The target is a DUF7907 domain-containing protein from leotiomyceta.

Target sequence: MISKLSLPLFLLTLRATAQSTTPTTTAPLPTLSPDWFFIRAVEEPNYHSYLQSSPTETPGIAVLDANTKAGQFNIISGQLVYQLSGNGSLYMNVENPADKTQRKLTTSFNKTENAYGEFAFQGDTVTWSVEDIDRPNTGAWLVCEKQQLFINTGSYGYETPEGCSDATIHSYGGSTPDV

Starting minibinder sequence: MKYVLKMFSIDPEGNEELIFTQPLTEEEMEEVVKKYGFESINEDEKELVPYPHRGRSGYKYIRVIERID

This is the structural model for those sequences.
Amino acid sequence: MISKLSLPLFLLTLRATAQSTTPTTTAPLPTLSPDWFFIRAVEEPNYHSYLQSSPTETPGIAVLDANTKAGQFNIISGQLVYQLSGNGSLYMNVENPADKTQRKLTTSFNKTENAYGEFAFQGDTVTWSVEDIDRPNTGAWLVCEKQQLFINTGSYGYETPEGCSDATIHSYGGSTPDV
Amino acid sequence: MKYVLKMFSIDPEGNEELIFTQPLTEEEMEEVVKKYGFESINEDEKELVPYPHRGRSGYKYIRVIERID
Repeated sequence: MISKLSLPLFLLTLRATAQSTTPTTTAPLPTLSPDWFFIRAVEEPNYHSYLQSSPTETPGIAVLDANTKAGQFNIISGQLVYQLSGNGSLYMNVENPADKTQRKLTTSFNKTENAYGEFAFQGDTVTWSVEDIDRPNTGAWLVCEKQQLFINTGSYGYETPEGCSDATIHSYGGSTPDV
Repeated sequence: MKYVLKMFSIDPEGNEELIFTQPLTEEEMEEVVKKYGFESINEDEKELVPYPHRGRSGYKYIRVIERID
């Protein structure tokens, strides 16, 4: 029986904390909730960089960054769901480009569900597909400037856009996000 | 000629799981080989991912290119 996980749209995630000027401290590592996964890259240059929003747990661009801020995810009914520390969830959204040959598709986290394509696990790798774009590898991603994560609509490892690195991203079920 | 790039995960017990495939033209294969440093290309070629043991997971990932024609 497949349990439906509805979006708890009632979360008021306020970003009133010291997100831009917080002094450097050693933050404790998050502990994985049951039935959720960290998501991370497994090859250089982004080895064990973890999926999260920027700013942390706030609607914004998707990035691969430090383990201390690793987000927790699952894929539910084609949606890549980002569990927030408080109540509520965000969803990874993929750009719907006017030009279907566009190589890099922006990804972001929003309170609304993704409207373009769907996510799935294939083994531990995260895939995304849409009928409008014939992707040679549905598990291909790019990490570019400022650690920003994009869908790679082209071939993994071929004609990599300037300023980007090829990536695949993988679920990880360990209790803490190691490096 | 035609090729396929495969990526496998290897769990701590040594079991392999295919996690993606990507068809390659000869031009694409040549660029991927140059970029990732494969020693040679044939049906039996395997490459270990070029990183040492990291973290506690025990999982490894490898890339393989196979000729399919």

All structures and outcomes here are model predictions, untested by experiment.

## Variant 1

The binder takes Leu5 to Tyr, Gln22 to Lys and Tyr36 to Phe. Leu5 grazes target Tyr156 and Tyr36 rests against it, while Gln22 hydrogen-bonds to target Asn137 and the Tyr156 backbone. Given these mutations, the binder is predicted to bind far worse. No reliable pose emerges, so the cause is unclear. The starting design remains the running best, which only a predicted improvement replaces.

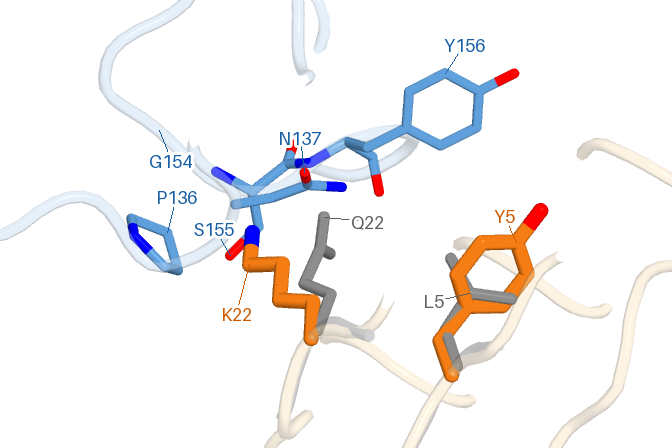
Gln22 to Lys and Leu5 to Tyr, overlaid on the earlier pose near target Asn137 and Tyr156, with old side chains gray, new ones orange and target residues blue. In every panel, a dashed line is a polar contact in that particular model; only those that persist from model to model count as bonds in the text.

## Variant 2

Binder helix 1 takes Glu27 to Arg, Glu28 to Val and Lys35 to His. These hydrogen-bond to target Tyr158, Ser155 and Thr160 respectively, and Lys35 also pairs with target Asp166. Modelling suggests a large loss of affinity. All those polar links vanish. The shorter, mostly neutral histidine probably cannot replace lysine's salt bridge, though its share is not isolated.

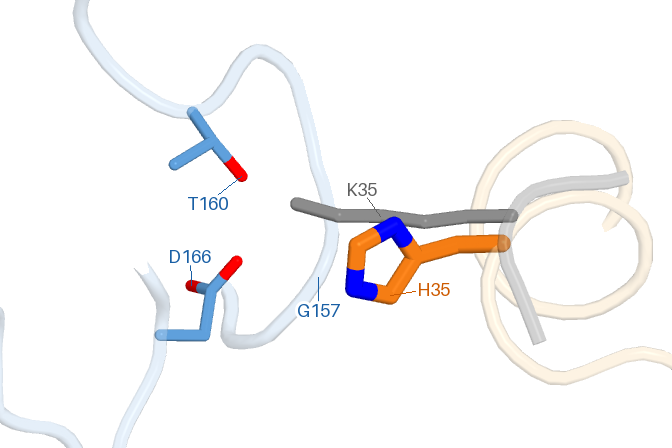
Lys35 to His beside target Gly157, Thr160 and Asp166.

## Variant 3

The only mutation is Gln22 to Leu, in binder strand 2, where glutamine nestles among target Pro136, Asn137, Ser155 and Tyr156. Predicted engagement with the target fades sharply, and the model settles on no dependable pose. Leucine has similar bulk but cannot hydrogen-bond through its side chain, suggesting that this site needs the amide.

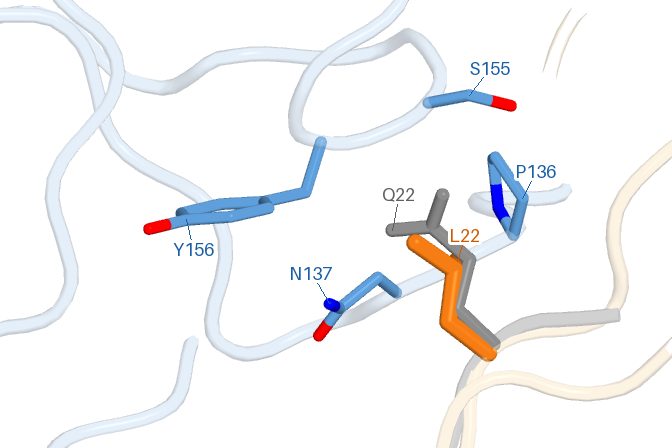
Gln22 to Leu, overlaid on the earlier pose among target Pro136, Asn137, Ser155 and Tyr156.

## Variant 4

The binder takes Glu26 to Pro, Tyr36 to Lys and Gly55 to Thr. Glu26 has no lasting contact, Tyr36 leans on target Tyr156, and Gly55 brushes target Tyr47. The predicted interaction roughly matches that of the running best, which stays. Lys36 still lies against Tyr156 and adds a salt bridge to target Glu43, so an aromatic ring seems optional here.

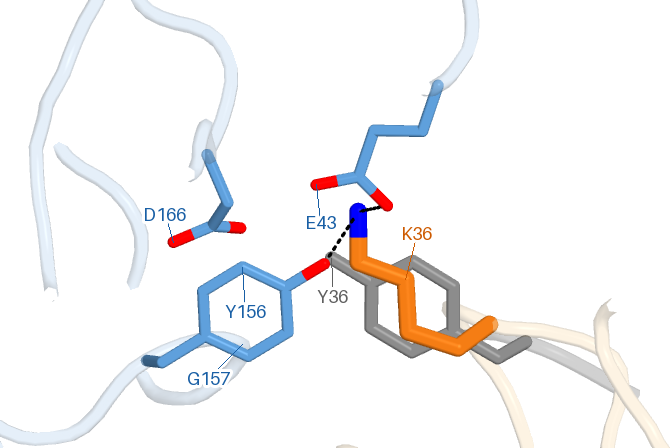
Tyr36 to Lys near target Glu43 and Tyr156.

## Variant 5

The binder takes Leu5 to Ala, Glu28 to Lys and Glu31 to Ala. Leu5 skims target Tyr156. Both glutamates flank target Tyr158, with Glu28 bonding to target Ser155 and Glu31 to the target's Glu159 backbone. Modelled in complex, this variant is seemingly a much weaker binder. Both hydrogen bonds disappear and the pose shifts, perhaps because helix 1 loses several supports at once.

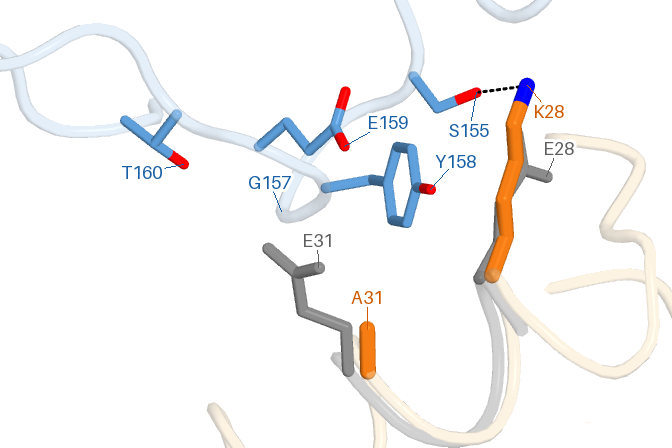
Glu31 to Ala and Glu28 to Lys around target Ser155, Tyr158 and Glu159.

## Variant 6

The binder takes Ile19 to Val, Glu27 to Ser and Arg56 to Trp. Ile19 touches target Thr125 and makes a backbone hydrogen bond to target Gln122, Glu27 bonds to target Tyr158, and Arg56 has no steady partner. The binder is expected to bind no differently, and nothing is kept. Val19 adds a backbone bond to Thr125 while Ser27 loses its bond to Tyr158, which is apparently dispensable or compensated.

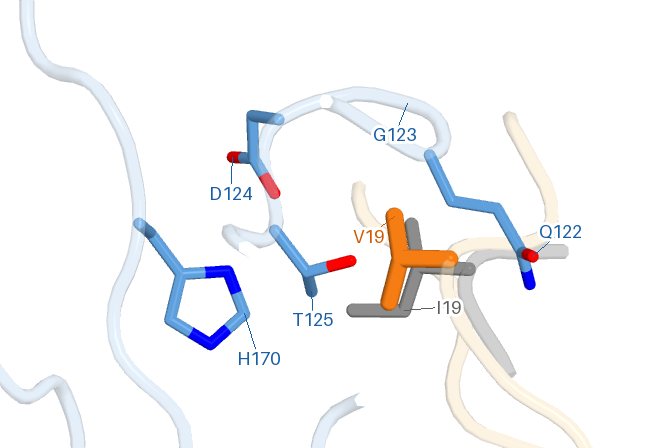
Ile19 to Val beside target Gln122 and Thr125.

## Variant 7

The binder's sheet takes Leu5 to Ile, Met7 to Gln and Arg63 to Lys. Leu5 grazes target Tyr156, Met7 grazes target Thr168 and His170, and Arg63 bonds to Tyr156 and pairs with target Glu43. Modelling suggests that affinity is retained, without a gain to carry forward. Lys63 preserves the salt bridge, so either positive side chain may serve.

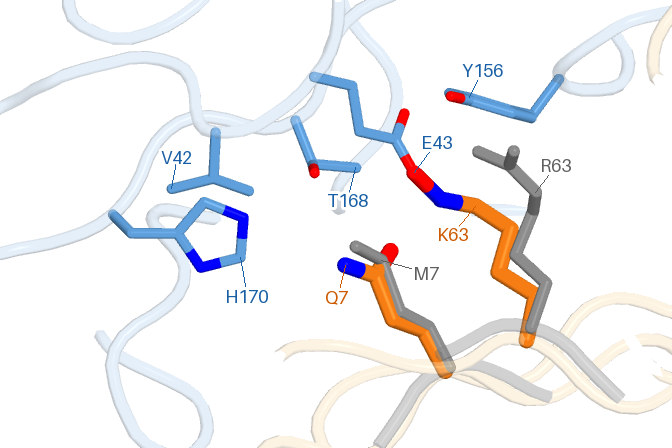
Met7 to Gln and Arg63 to Lys near target Glu43, Tyr156 and His170.

## Variant 8

The binder takes Glu28 to Met, Val49 to Leu and Ser57 to Gly. Glu28 bonds to target Ser155 and touches target Tyr158. Of the two loop residues, only Ser57 reaches the target, lightly, near Tyr172. Computed engagement remains steady, and the running best stands. Met28 gives up the hydrogen bond but stays against Tyr158, suggesting that nonpolar contact can suffice.

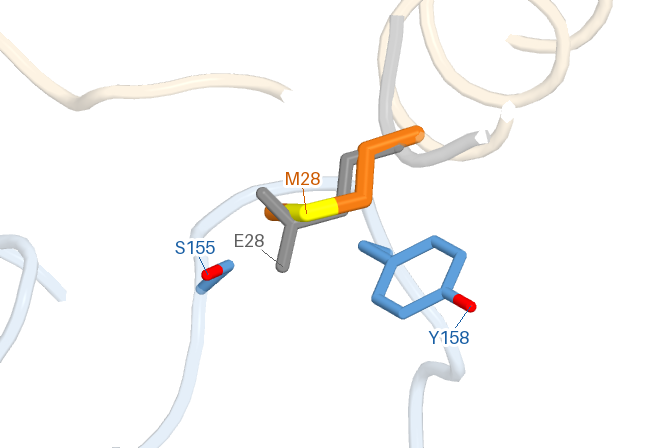
Glu28 to Met beside target Ser155 and Tyr158.

## Variant 9

The binder takes Glu27 to Ala, Arg54 to Val and Tyr61 to Arg. Glu27 bonds to target Tyr158 and Arg54 brushes target Tyr47. Tyr61, in strand 5, covers target Val42 and His170 and bonds to target Asp124. The predicted interaction is weaker than that of the running best. Arg61 forms a salt bridge with Asp124, but binder Ile19 loses its backbone bond to target Gln122, so the new pairing may come at strand 2's expense.

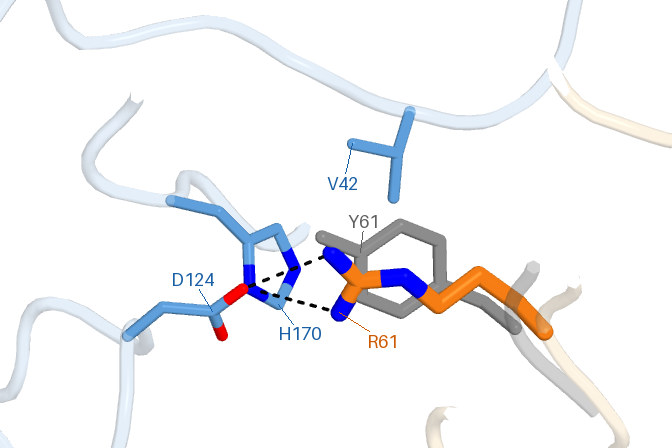
Tyr61 to Arg among target Val42, Asp124 and His170.

## Variant 10

The binder takes Ile19 to Asn, Phe20 to Trp and Val32 to Ile. Ile19 lies on target Thr125, Phe20 on target Asn137 and Thr168, and Val32 on target Gly157. In the modelled complex, this variant is seemingly a stronger binder, and it becomes the running best. Asn19 keeps the backbone bond to target Gln122 and adds hydrogen bonds to target Asp124. Trp20 extends to target Thr125 and Tyr156, while Ile32 stays on Gly157. Better polar pairing and a broader ring may both contribute.

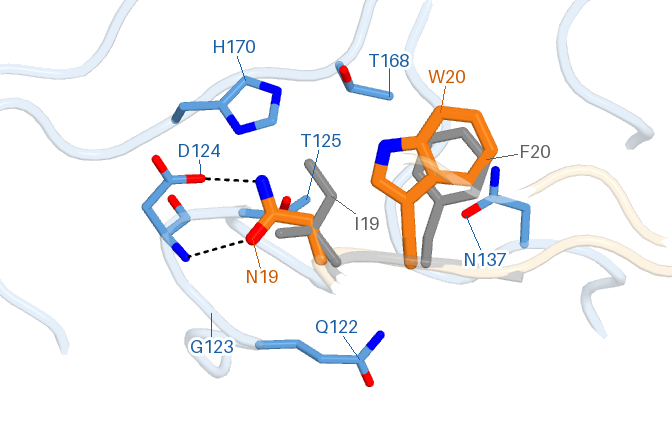
Ile19 to Asn and Phe20 to Trp near target Asp124, Thr125, Asn137 and Thr168.

## Variant 11

Glu28 to Met now comes alone, at the binder position touching target Ser155 and Tyr158. Given this mutation, the binder is predicted to bind better, and the mutation is carried forward. Methionine's flexible, nonpolar chain plausibly suits the Tyr158 ring well enough to outweigh the lost Ser155 bond. Its unchanged showing in variant 8 may reflect different companion mutations or the earlier background.

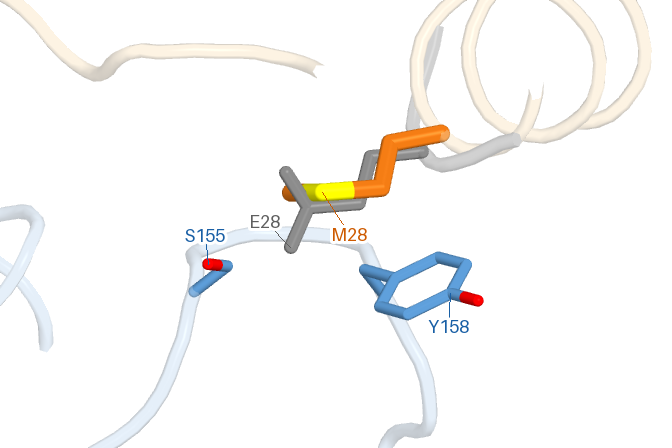
Glu28 to Met against target Tyr158, near Ser155.

## Variant 12

The binder takes Met7 to Lys, Leu18 to Phe and His53 to Lys. Met7 only skims target Thr168, His170 and their neighbours, Leu18 skims target Gly123, and His53 has no regular contact. Modelling suggests a gain in affinity, making this the running best. Lys7 lies along Thr168 and hydrogen-bonds to His170, Phe18 rests on target Gln122, and binder Ser9 gains a bond to target Asp124 as Tyr61 loses one. Lys53 remains unengaged, so the firmer sheet contacts are the likelier cause.

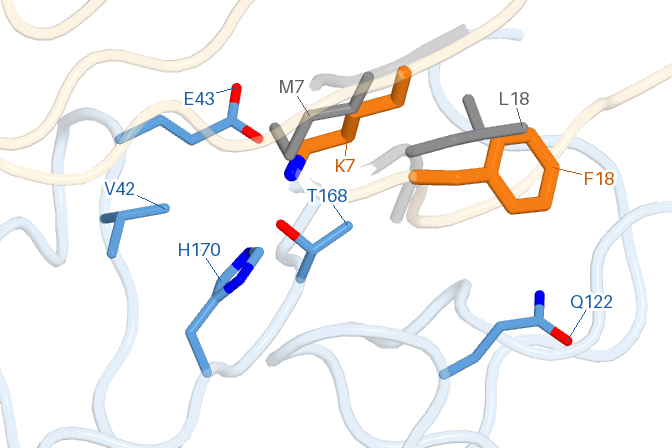
Met7 to Lys and Leu18 to Phe near target Gln122, Thr168 and His170.

## Variant 13

The binder takes Ser9 to Ala, Ile32 to Val and Arg54 to His. Ser9 bonds to target Asp124, Ile32 sits on target Gly157, and Arg54 now pairs with target Glu44. Engagement is expected to fade. Val32 still reaches Gly157, but the Ser9 bond and Arg54 salt bridge are gone, and either loss could matter.

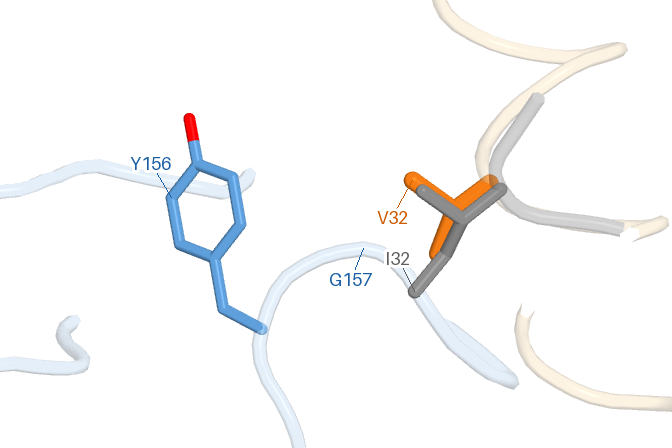
Ile32 to Val beside target Tyr156 and Gly157.

## Variant 14

The single mutation is Tyr36 to Trp, where binder helix 1 meets target Tyr156 and Gly157. The predicted interaction about equals that of the running best, so tyrosine stays. Tryptophan also reaches target Asp166, but the extra surface apparently adds little at this tolerant position.

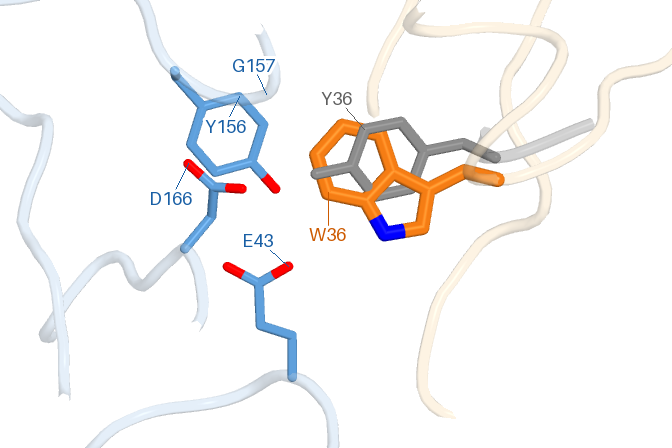
Tyr36 to Trp near target Tyr156, Gly157 and Asp166.

## Variant 15

The binder takes Lys7 to Pro, Ser9 to Asp and Gln22 to Arg. These hydrogen-bond to target His170, Asp124 and Asn137 respectively, with Gln22 also holding the target's Tyr156 backbone. In modelling, this variant is seemingly a far weaker binder, with no trustworthy pose. Each mutation is suspect: proline can disrupt strand 1, aspartate may repel Asp124, and arginine may be too long for glutamine's site.

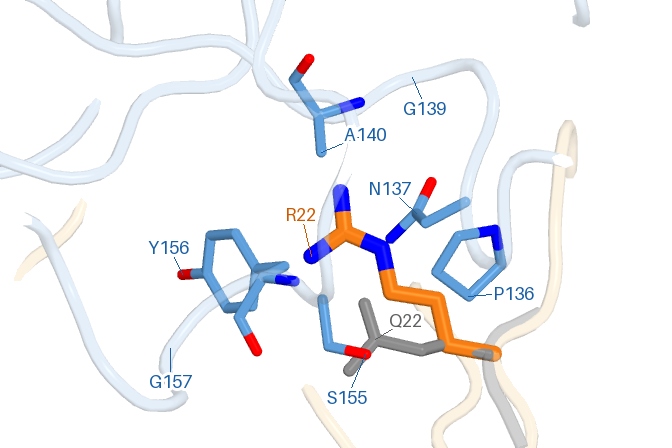
Gln22 to Arg, overlaid on the earlier pose near target Asn137, Ser155 and Tyr156.

## Variant 16

The binder takes Phe18 to Met, Glu27 to Arg and Tyr61 to Lys. Phe18 rests on target Gln122, Glu27 bonds to target Tyr158, and Tyr61 covers target Val42 and His170. The binder is predicted to bind much worse. Met18 and Arg27 make only glancing contact, while Lys61 pairs with target Asp124. As in variant 9, that salt bridge accompanies lost strand 2 contacts, hinting that a positive residue here unsettles the sheet's fit.

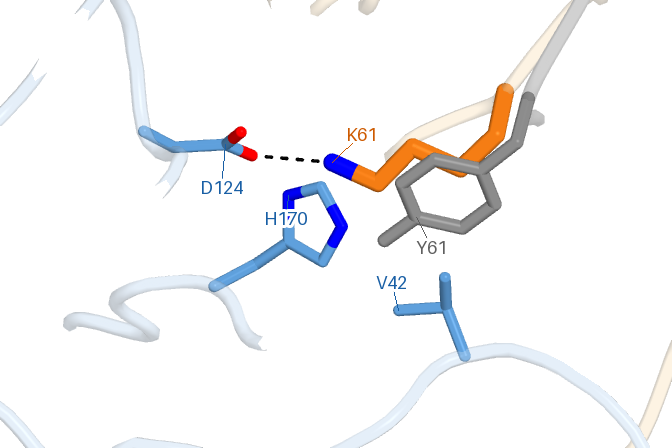
Tyr61 to Lys among target Val42, Asp124 and His170.

## Variant 17

The only mutation is Tyr51 to Leu, at a binder loop position now touching target Val42 and Glu43. Modelling suggests that affinity holds, and the running best is unchanged. Leucine keeps only the Glu43 contact, so the ring's reach to Val42 seems unimportant.

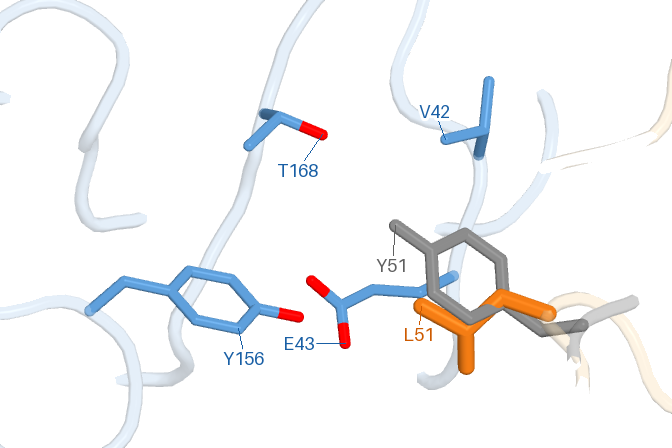
Tyr51 to Leu beside target Val42 and Glu43.

## Variant 18

The binder takes Asn19 to Ile, Trp20 to Phe and Met28 to Glu, all starting residues. Asn19 bonds to target Asp124, Trp20 spans target Asn137, Gly139, Tyr156 and Thr168, and Met28 lies on target Tyr158. Predicted engagement fades steeply. Binder positions 19 and 9 both lose their bonds to Asp124, and Phe20 falls short of Gly139. Glu28 regains its bond to target Ser155, apparently too little to compensate.

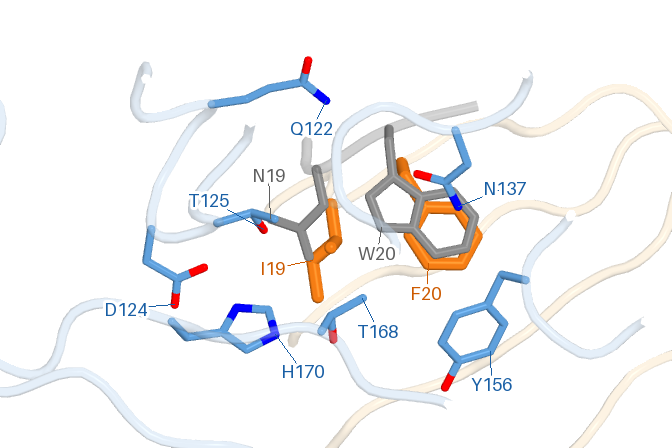
Trp20 to Phe and Asn19 to Ile near target Asp124, Asn137 and Thr168.

## What the predictions favor

The best design is variant 12, which includes the mutations of variants 10 and 11. It has a confidently modelled interface and is predicted to bind far better than the start.

Final sequence: MKYVLKKFSIDPEGNEEFNWTQPLTEEMMEEIVKKYGFESINEDEKELVPYPKRGRSGYKYIRVIERID

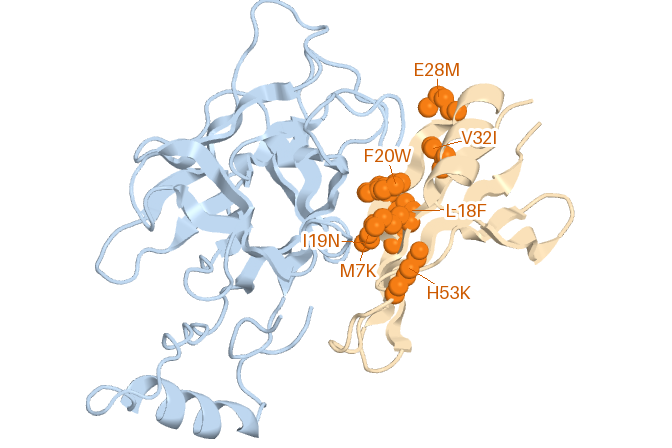
The final complex, with the target pale blue, the binder pale orange and side chains that differ from the start as orange spheres.

The predictions favor a binder anchored by strand 2. Gln22 should keep its amide against target Asn137 and the Tyr156 backbone, since every replacement tried loses the pose. Beside it, they favor a broad aromatic at 20 and neutral hydrogen-bond donors, Asn19 and Ser9, facing target Asp124. Binder Phe18 on target Gln122 and Lys7 at target His170 extend this surface, though these preferences come from grouped mutations.

On binder helix 1, Met28 against target Tyr158 is the one isolated predicted gain. Ile32 over target Gly157 and Lys35 at target Asp166 are worth retaining, as are positive residues at binder positions 54 and 63, near target Glu44 and Glu43. Binder positions 36 and 51 tolerate change.

The models caution against proline in binder strand 1, an acid facing target Asp124, and removing several of the helix's polar contacts together. Binder Arg27 and a positive residue replacing Tyr61 also appear only in variants predicted to be weaker, so an added salt bridge alone is no reason to expect tighter binding.